# Design review: a minibinder for an Acinetobacter phage tail assembly chaperone

Target, the phage tail assembly chaperone: MAKTKEQAVNAESIKKFNLQDIAKGALVGSIRNLPVEFYHDGEKVSVDIRVKQLPYKVTEPLFTRLNKGEDVVAEWLSLTLVNDEGDIYLTKEQVDEYFTQSLAGAIFNVVTGLEAVAKDKQGKLN

Starting binder, 63 residues: SAEILRERFRASAIAMSRMIKRSSDPEERAFLREQYQRVLRAFLAAGISAEEARRTWDELWAQ

Computed backbone of the complex, before any changes:
């Protein structure tokens, strides 16, 4: 009983990094598994996506280009969506050709963290 | 900062307006509009101006 609780607490412990490992790329390239709901054929449906963490030096220019009117969504998704092996497996052209607008839109909001960014600021103020 | 918040909102509005305009399926368009409304509500709660948000959307939609 006590050892099981201790192991569970240790398994739930906040993962620690050190800055030397971060400087060698320990954070960039980490993968999140997320469910995404979208619309298809009259139904709300779901897909699980795997999102590889991009460095801010890549994402900040993408936001800038988007704000200037460039269509960067397919490029952005092609850089960040990975398969079960953790590898990039979609080209910009494949996203353009095979993702519906509802799928692309739903994934984009999750990948960019736009809703989470607004929530985080609101929660910080509370 | 407020400027960063507005920039991020505008990025979402650009992407969402474009995706909605490109969709020919009325049910898909309704879903995308619902997704935009969720994001908009979060940004309004975070403090962006409702008037500026509406103007931004109207400008983007008119393009």
């Amino acid at each position: 009983m006590a050892k099981t609780k201790e192991q569970a607490v240790n398994a739930e412990s906040i993962k620690k990094f050190n800055l030397q490992d971060i400087a060698k790329g320990a954070l960039v390239g980490s993968i999140r598994n997320l469910p995404v709901e979208f619309y298809h054929d009259g139904e709300k449906v779901s897909v699980d996506i795997r999102v590889k963490q991009l460095p801010y030096k890549v994402t900040e220019p993408l936001f800038t280009r988007l704000n200037k009117g460039e269509d960067v969504v397919a490029e952005w998704l092609s850089l960040t969506l990975v398969n079960d092996e953790g590898d990039i497996y979609l080209t910009k052209e494949q996203v353009d050709e095979y993702f519906t607008q509802s799928l692309a839109g739903a994934i984009f909001n999750v990948v960019t963290g736009l809703e989470a960014v607004a929530k985080d600021k609101q929660g910080k103020l509370n | 900062s407020a400027e960063i918040l507005r920039e991020r909102f505008r990025a979402s509005a650009i992407a969402m307006s474009r995706m909605i305009k490109r969709s020919s399926d009325p049910e898909e368009r309704a879903f995308l509009r619902e997704q935009y409304q969720r994001v908009l509500r979060a940004f309004l709660a975070a403090g962006i101006s409702a008037e500026e948000a509406r103007r931004t959307w109207d400008e983007l939609w008119a393009q």

The binder meets the site with two helices. The first lies across a hydrophobic patch of target Phe63, Leu66, Val73 and Phe108, with binder Arg8 and Arg22 forming salt bridges to target Glu60 and Asp71 at either end. The second covers target Phe38, Tyr39 and a helical stretch from Gln101 to Asn109. All structures and outcomes here are computed predictions about the interface, not measurements.

1. Computed against the starting design, M19F is strongly positive for binding. Binder Met19, in the first helix, rests against target Val73, Gln101, Ala104 and Gly105. Phenylalanine keeps these contacts and also reaches target Phe108, probably filling the hollow better with its broad ring. Other new contacts include binder Phe43 with target Leu114. This variant becomes the incumbent, the best design so far.

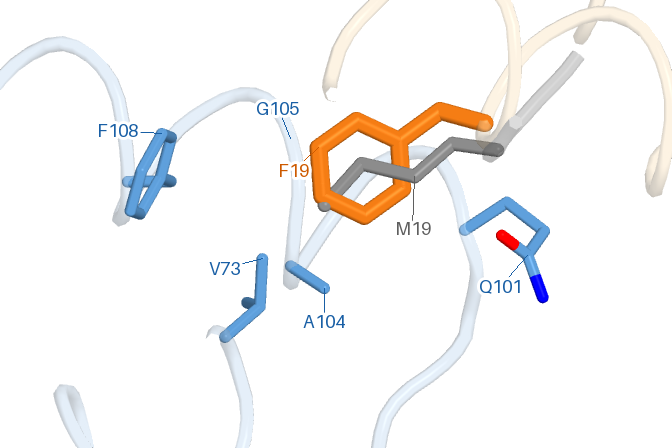
M19F, with the old side chain in gray, the new in orange, and target Val73, Gln101, Ala104, Gly105 and Phe108 in blue. The close-ups each come from a single predicted structure, whose polar contacts are dashed; a bond that most other predictions lack is treated as absent in the text.

2. The R18M variant is predicted to bind less strongly than the incumbent. Binder Arg18 touches target Gly69, in a loop, and hydrogen-bonds to its backbone. Methionine lies against target Asp71 instead and cannot donate that bond, which may contribute to the loss. Arginine stays.

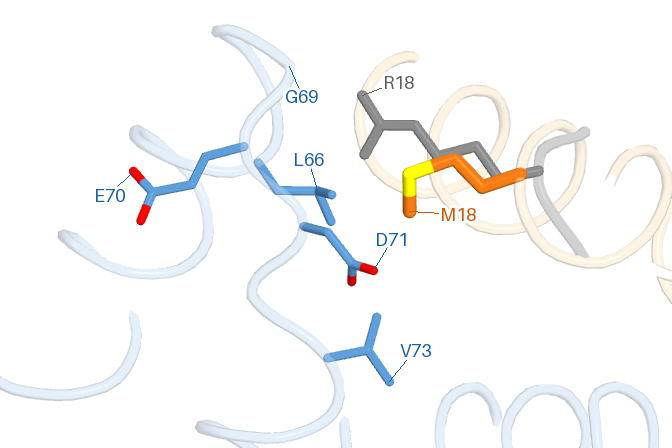
R18M beside target Gly69, Glu70 and Asp71.

3. Bearing M16F, the binder is expected to bind more strongly. Its Met16, in the first helix, only grazes target Asn109, whereas phenylalanine settles against both Gly105 and Asn109. Glycine has no side chain and plausibly leaves a shelf for a flat ring. The mutation is carried forward.

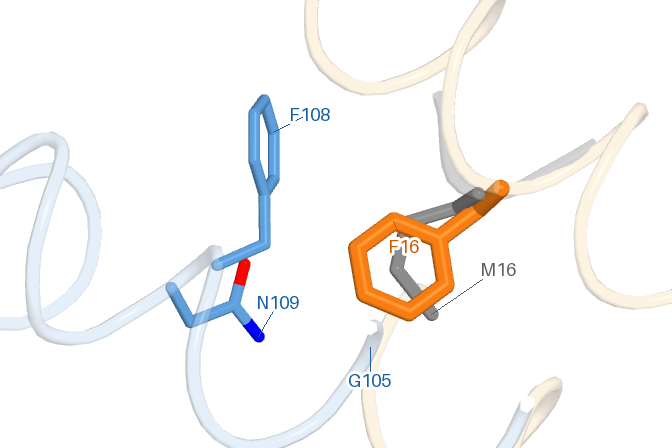
M16F beside target Gly105, Phe108 and Asn109.

4. The model suggests that A15V lowers affinity. Binder Ala15 sits against target Phe108. Valine adds target Leu66 and Val73, but binder Phe19 loses its own contact with Phe108, suggesting that the extra bulk crowds a neighbour. Alanine stays.

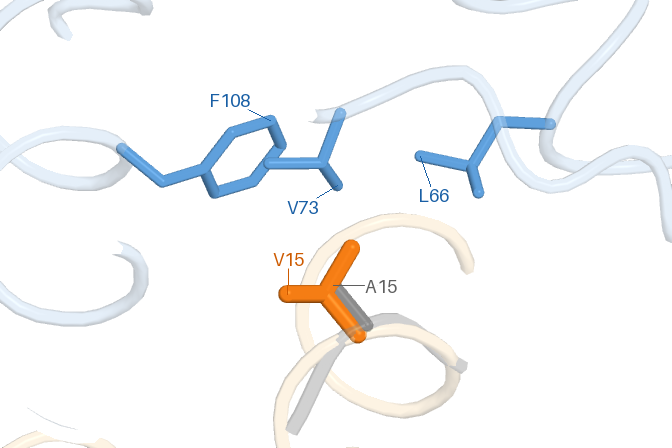
A15V among target Leu66, Val73 and Phe108.

5. Compared with the incumbent, L32R computes as negative for binding. Binder Leu32, in the second helix, lies against target Gln101 and Ser102; arginine instead hydrogen-bonds to the backbone of target Glu37. The binder shifts, making some new contacts but losing the salt bridge from its Arg8 to target Glu60. A long, charged side chain seems to fit poorly here, and the mutation is dropped.

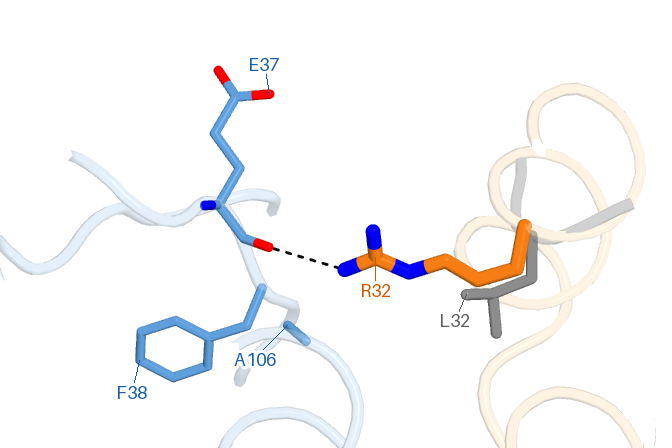
L32R near target Glu37, Phe38 and Ala106, with the old binder overlaid on the new pose.

6. For the R38E variant, predicted binding is weaker than the incumbent's. Binder Arg38, in the second helix, forms a salt bridge with target Glu115. Glutamate gives this up and only brushes target Ala118, so the lost charge pairing is a likely cause. Arginine stays.

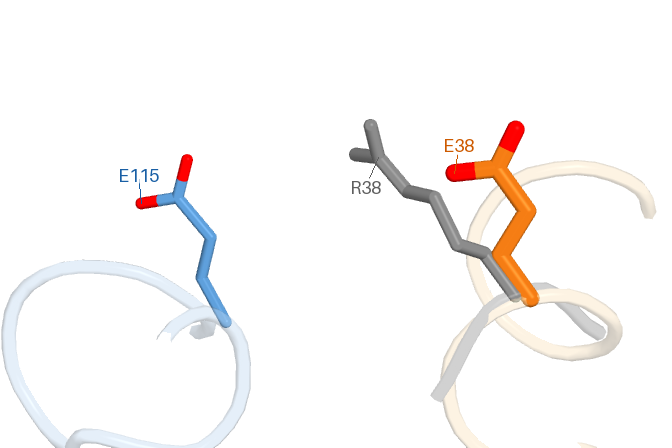
R38E near target Glu115.

7. With F19L, the binder is modelled to bind less strongly. Its Phe19 spans target Val73, Gln101, Ala104, Gly105 and Phe108, of which leucine retains only Gln101. Hydrophobicity alone appears insufficient, since neither leucine nor methionine matches the ring's reach. Phenylalanine stays.

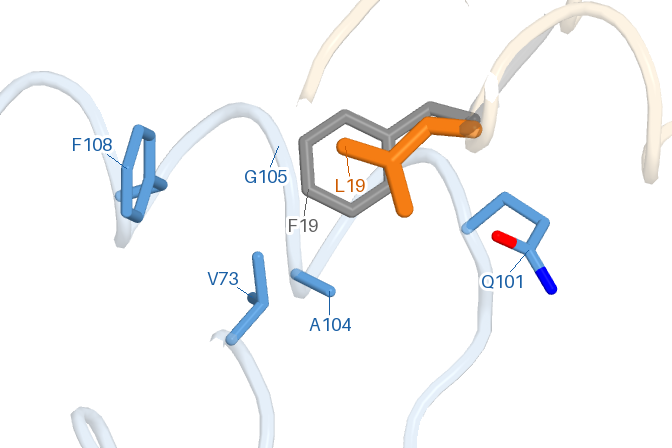
F19L among target Val73, Gln101, Ala104, Gly105 and Phe108.

8. The model suggests that E7Q leaves affinity about where it was. Binder Glu7, early in the first helix, sits near the like-charged target Glu60 and hydrogen-bonds to target Thr64. Glutamine removes both the repulsion and that bond, which may cancel out, while the backbone bond to target Asn67 persists. The incumbent stands.

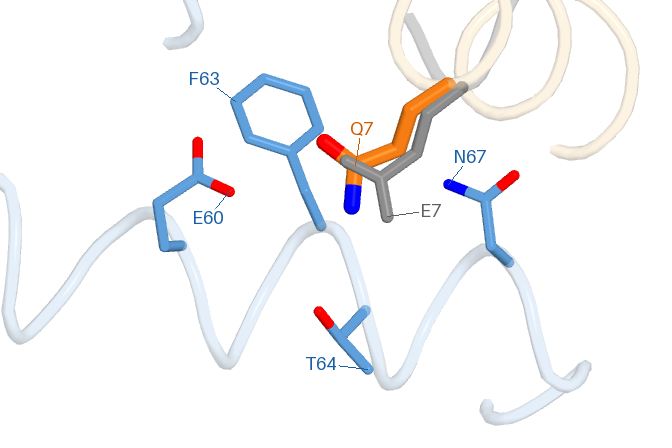
E7Q near target Glu60, Thr64 and Asn67.

9. Computed against the incumbent, R10Y is essentially flat for binding. Either side chain leans from the first helix onto target Asn67, and a new backbone hydrogen bond from binder Ala11 to that residue brings no evident benefit. The mutation is not kept.

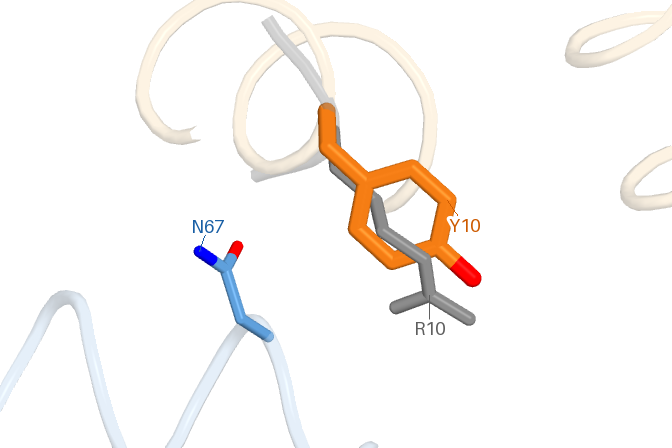
R10Y beside target Asn67.

10. The S12R variant is predicted to bind more strongly than the incumbent. Binder Ser12, in the first helix, scarcely reaches target Leu114. Arginine lies against target Phe63 and hydrogen-bonds to both the backbone and side chain of target Thr112, probably profiting from its long stem and polar tip. Binder Ala42 and Phe43 also gain contacts with target Leu114 and Val117, respectively. The mutation is carried forward.

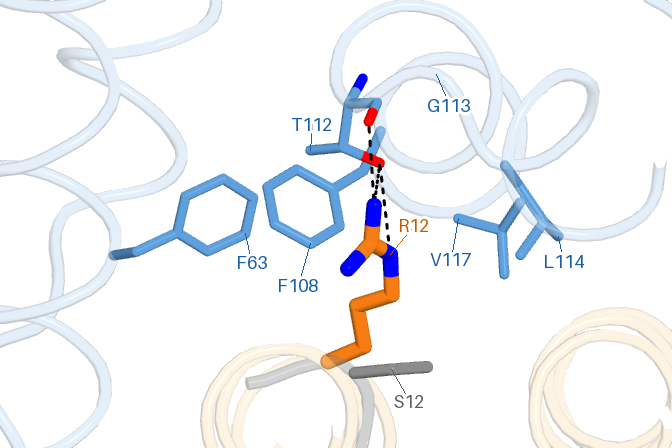
S12R among target Phe63, Thr112 and Leu114.

11. Bearing F31D, the binder is expected to bind with roughly unchanged strength. Its Phe31, in the second helix, covers target Glu37, Phe38, Tyr39, Ser102 and Ala106. Aspartate keeps Tyr39 and hydrogen-bonds to Ser102, while binder Gln35 moves its hydrogen bonding from target Asn109 to Ser102. The new polar contacts may offset the lost packing. The incumbent stands.

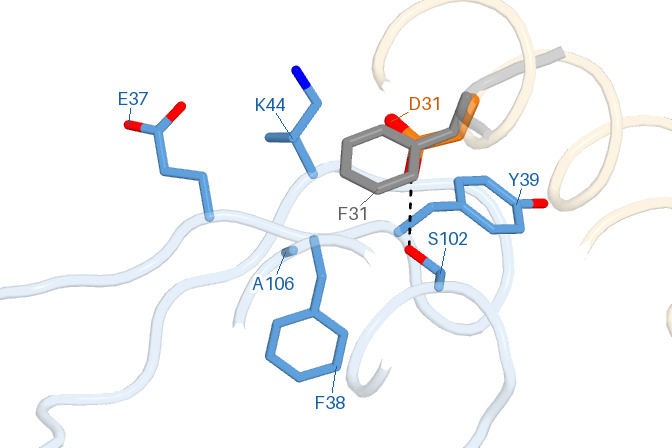
F31D near target Glu37, Phe38, Tyr39, Ser102 and Ala106.

12. In the model, R12F leaves affinity lower than before. Phenylalanine touches target Leu114 but forfeits binder Arg12's contact with target Phe63 and its bonds to target Thr112. Binder Gln35 also loses its bonds to target Asn109, although binder Arg38 regains its bridge to target Glu115. Bulk apparently cannot replace hydrogen bonding here, and arginine stays.

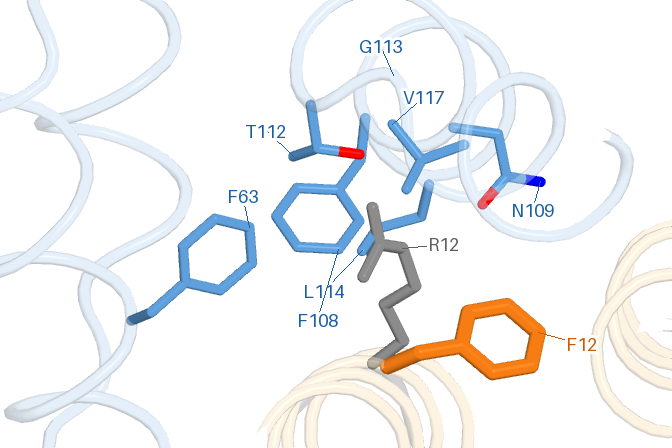
R12F among target Phe63, Thr112 and Leu114.

13. Set against the incumbent, A15I computes as negative for binding. Like valine, isoleucine extends this position's contacts from target Phe108 to Leu66 and Val73, and again binder Phe19 parts from Phe108. The repetition supports crowding as the explanation. Alanine stays.

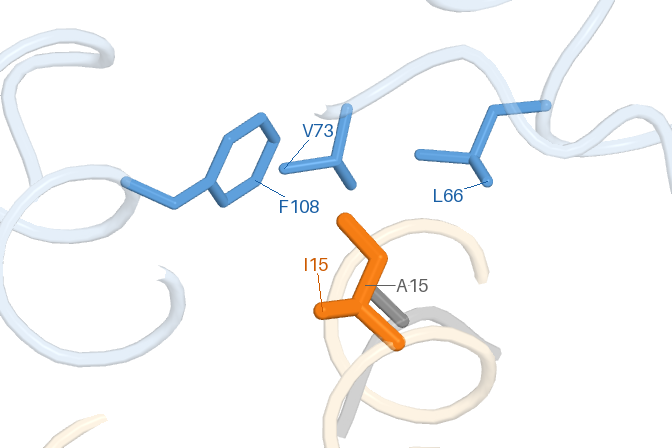
A15I among target Leu66, Val73 and Phe108.

14. For the E28L variant, modelled binding is weaker than the incumbent's. Binder Glu28, in the second helix, rests on target Gln101 and Ser102 and hydrogen-bonds to the serine's backbone and side chain. Leucine touches only target Tyr39, so the loss probably reflects a missing polar anchor. Glutamate stays.

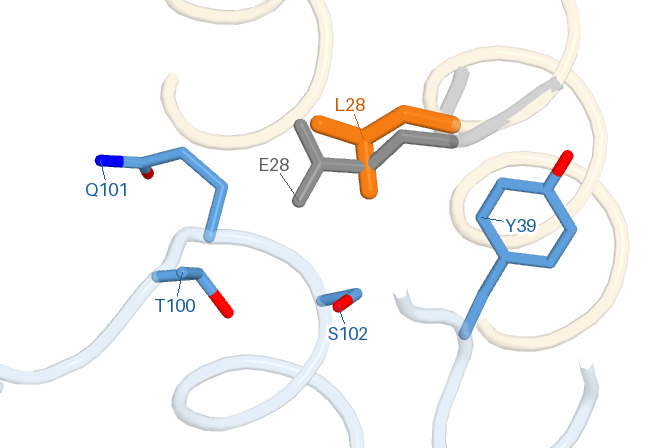
E28L near target Tyr39, Gln101 and Ser102.

15. With E7D, the binder is predicted to bind about as strongly as before. Its Glu7 now engages target Asn67 only through a backbone hydrogen bond, which the shorter aspartate preserves. The mutation is not kept.

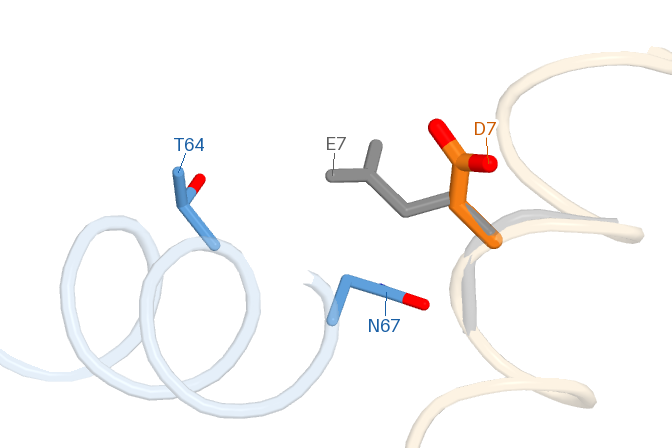
E7D near target Thr64 and Asn67.

16. The model suggests that D25T leaves affinity much as it was. Binder Asp25 lies in the loop between the two helices, and neither it nor threonine makes lasting contact with the target. The incumbent stands.

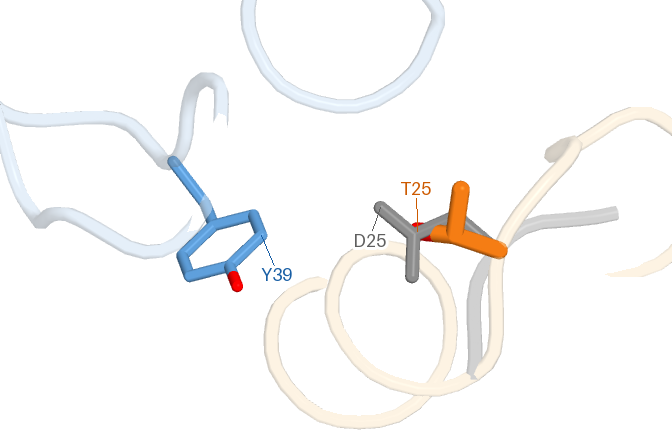
D25T shown with target Tyr39.

17. Computed against the incumbent, F16I is negative for binding. Binder Phe16 lies against target Gly105 and Asn109, whereas isoleucine, like the original methionine, merely skims Asn109. Binder Phe19 also loses target Phe108, hinting that the branched side chain disturbs nearby packing. Phenylalanine stays.

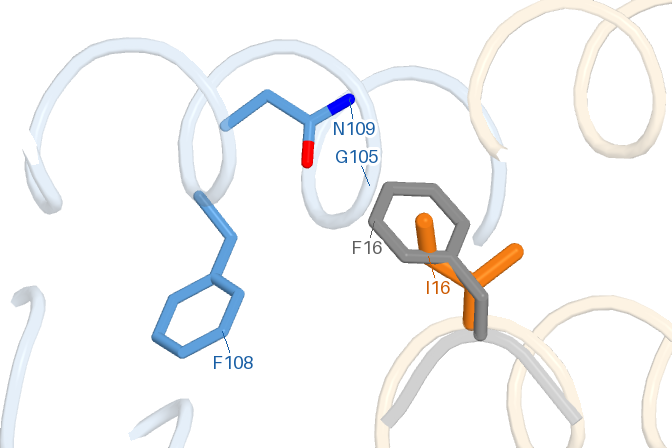
F16I beside target Gly105, Phe108 and Asn109.

18. The R18Q variant is predicted to bind about as strongly as the incumbent. Binder Arg18 hydrogen-bonds to the backbones of target Gly69 and Glu70; glutamine loses both and only grazes target Gln101. Those bonds therefore seem dispensable, and the contacts do not explain why methionine fares worse, though a preference for polarity is possible. Arginine stays.

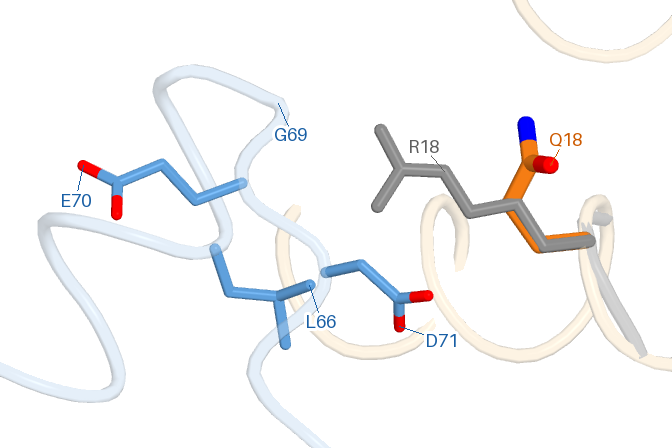
R18Q beside target Gly69, Glu70 and Asp71.

The best design combines M19F, M16F and S12R. It is predicted to bind far better than the start, and its interface is modelled with confidence.

Final binder: SAEILRERFRARAIAFSRFIKRSSDPEERAFLREQYQRVLRAFLAAGISAEEARRTWDELWAQ

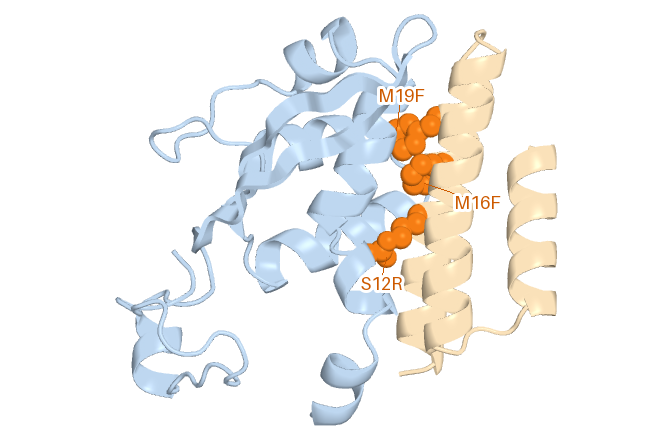
The final complex, with the target in pale blue, the binder in pale orange, and binder Arg12, Phe16 and Phe19 as orange spheres.

The predictions favor a first helix with aromatic rings at binder positions 16 and 19, one lying over target Gly105 and Asn109, the other reaching target Val73 and Phe108. Aliphatic side chains fare worse at both. Beside them, binder position 15 is best left small, as valine and isoleucine add contacts yet weaken predicted binding.

Around this core, the predictions favor specific polar partners: binder Arg12 for target Thr112, and binder Glu28 for target Ser102. The hydrophobic replacements tried at these positions, and methionine at binder position 18, are best avoided. In the binder's second helix, leucine is preferred to arginine at 32, and arginine to glutamate at 38, although the bridge to target Glu115 is absent from the final model. Binder positions 7, 10, 25 and 31 tolerate the mutations tried, and 18 tolerates glutamine, all without predicted gain.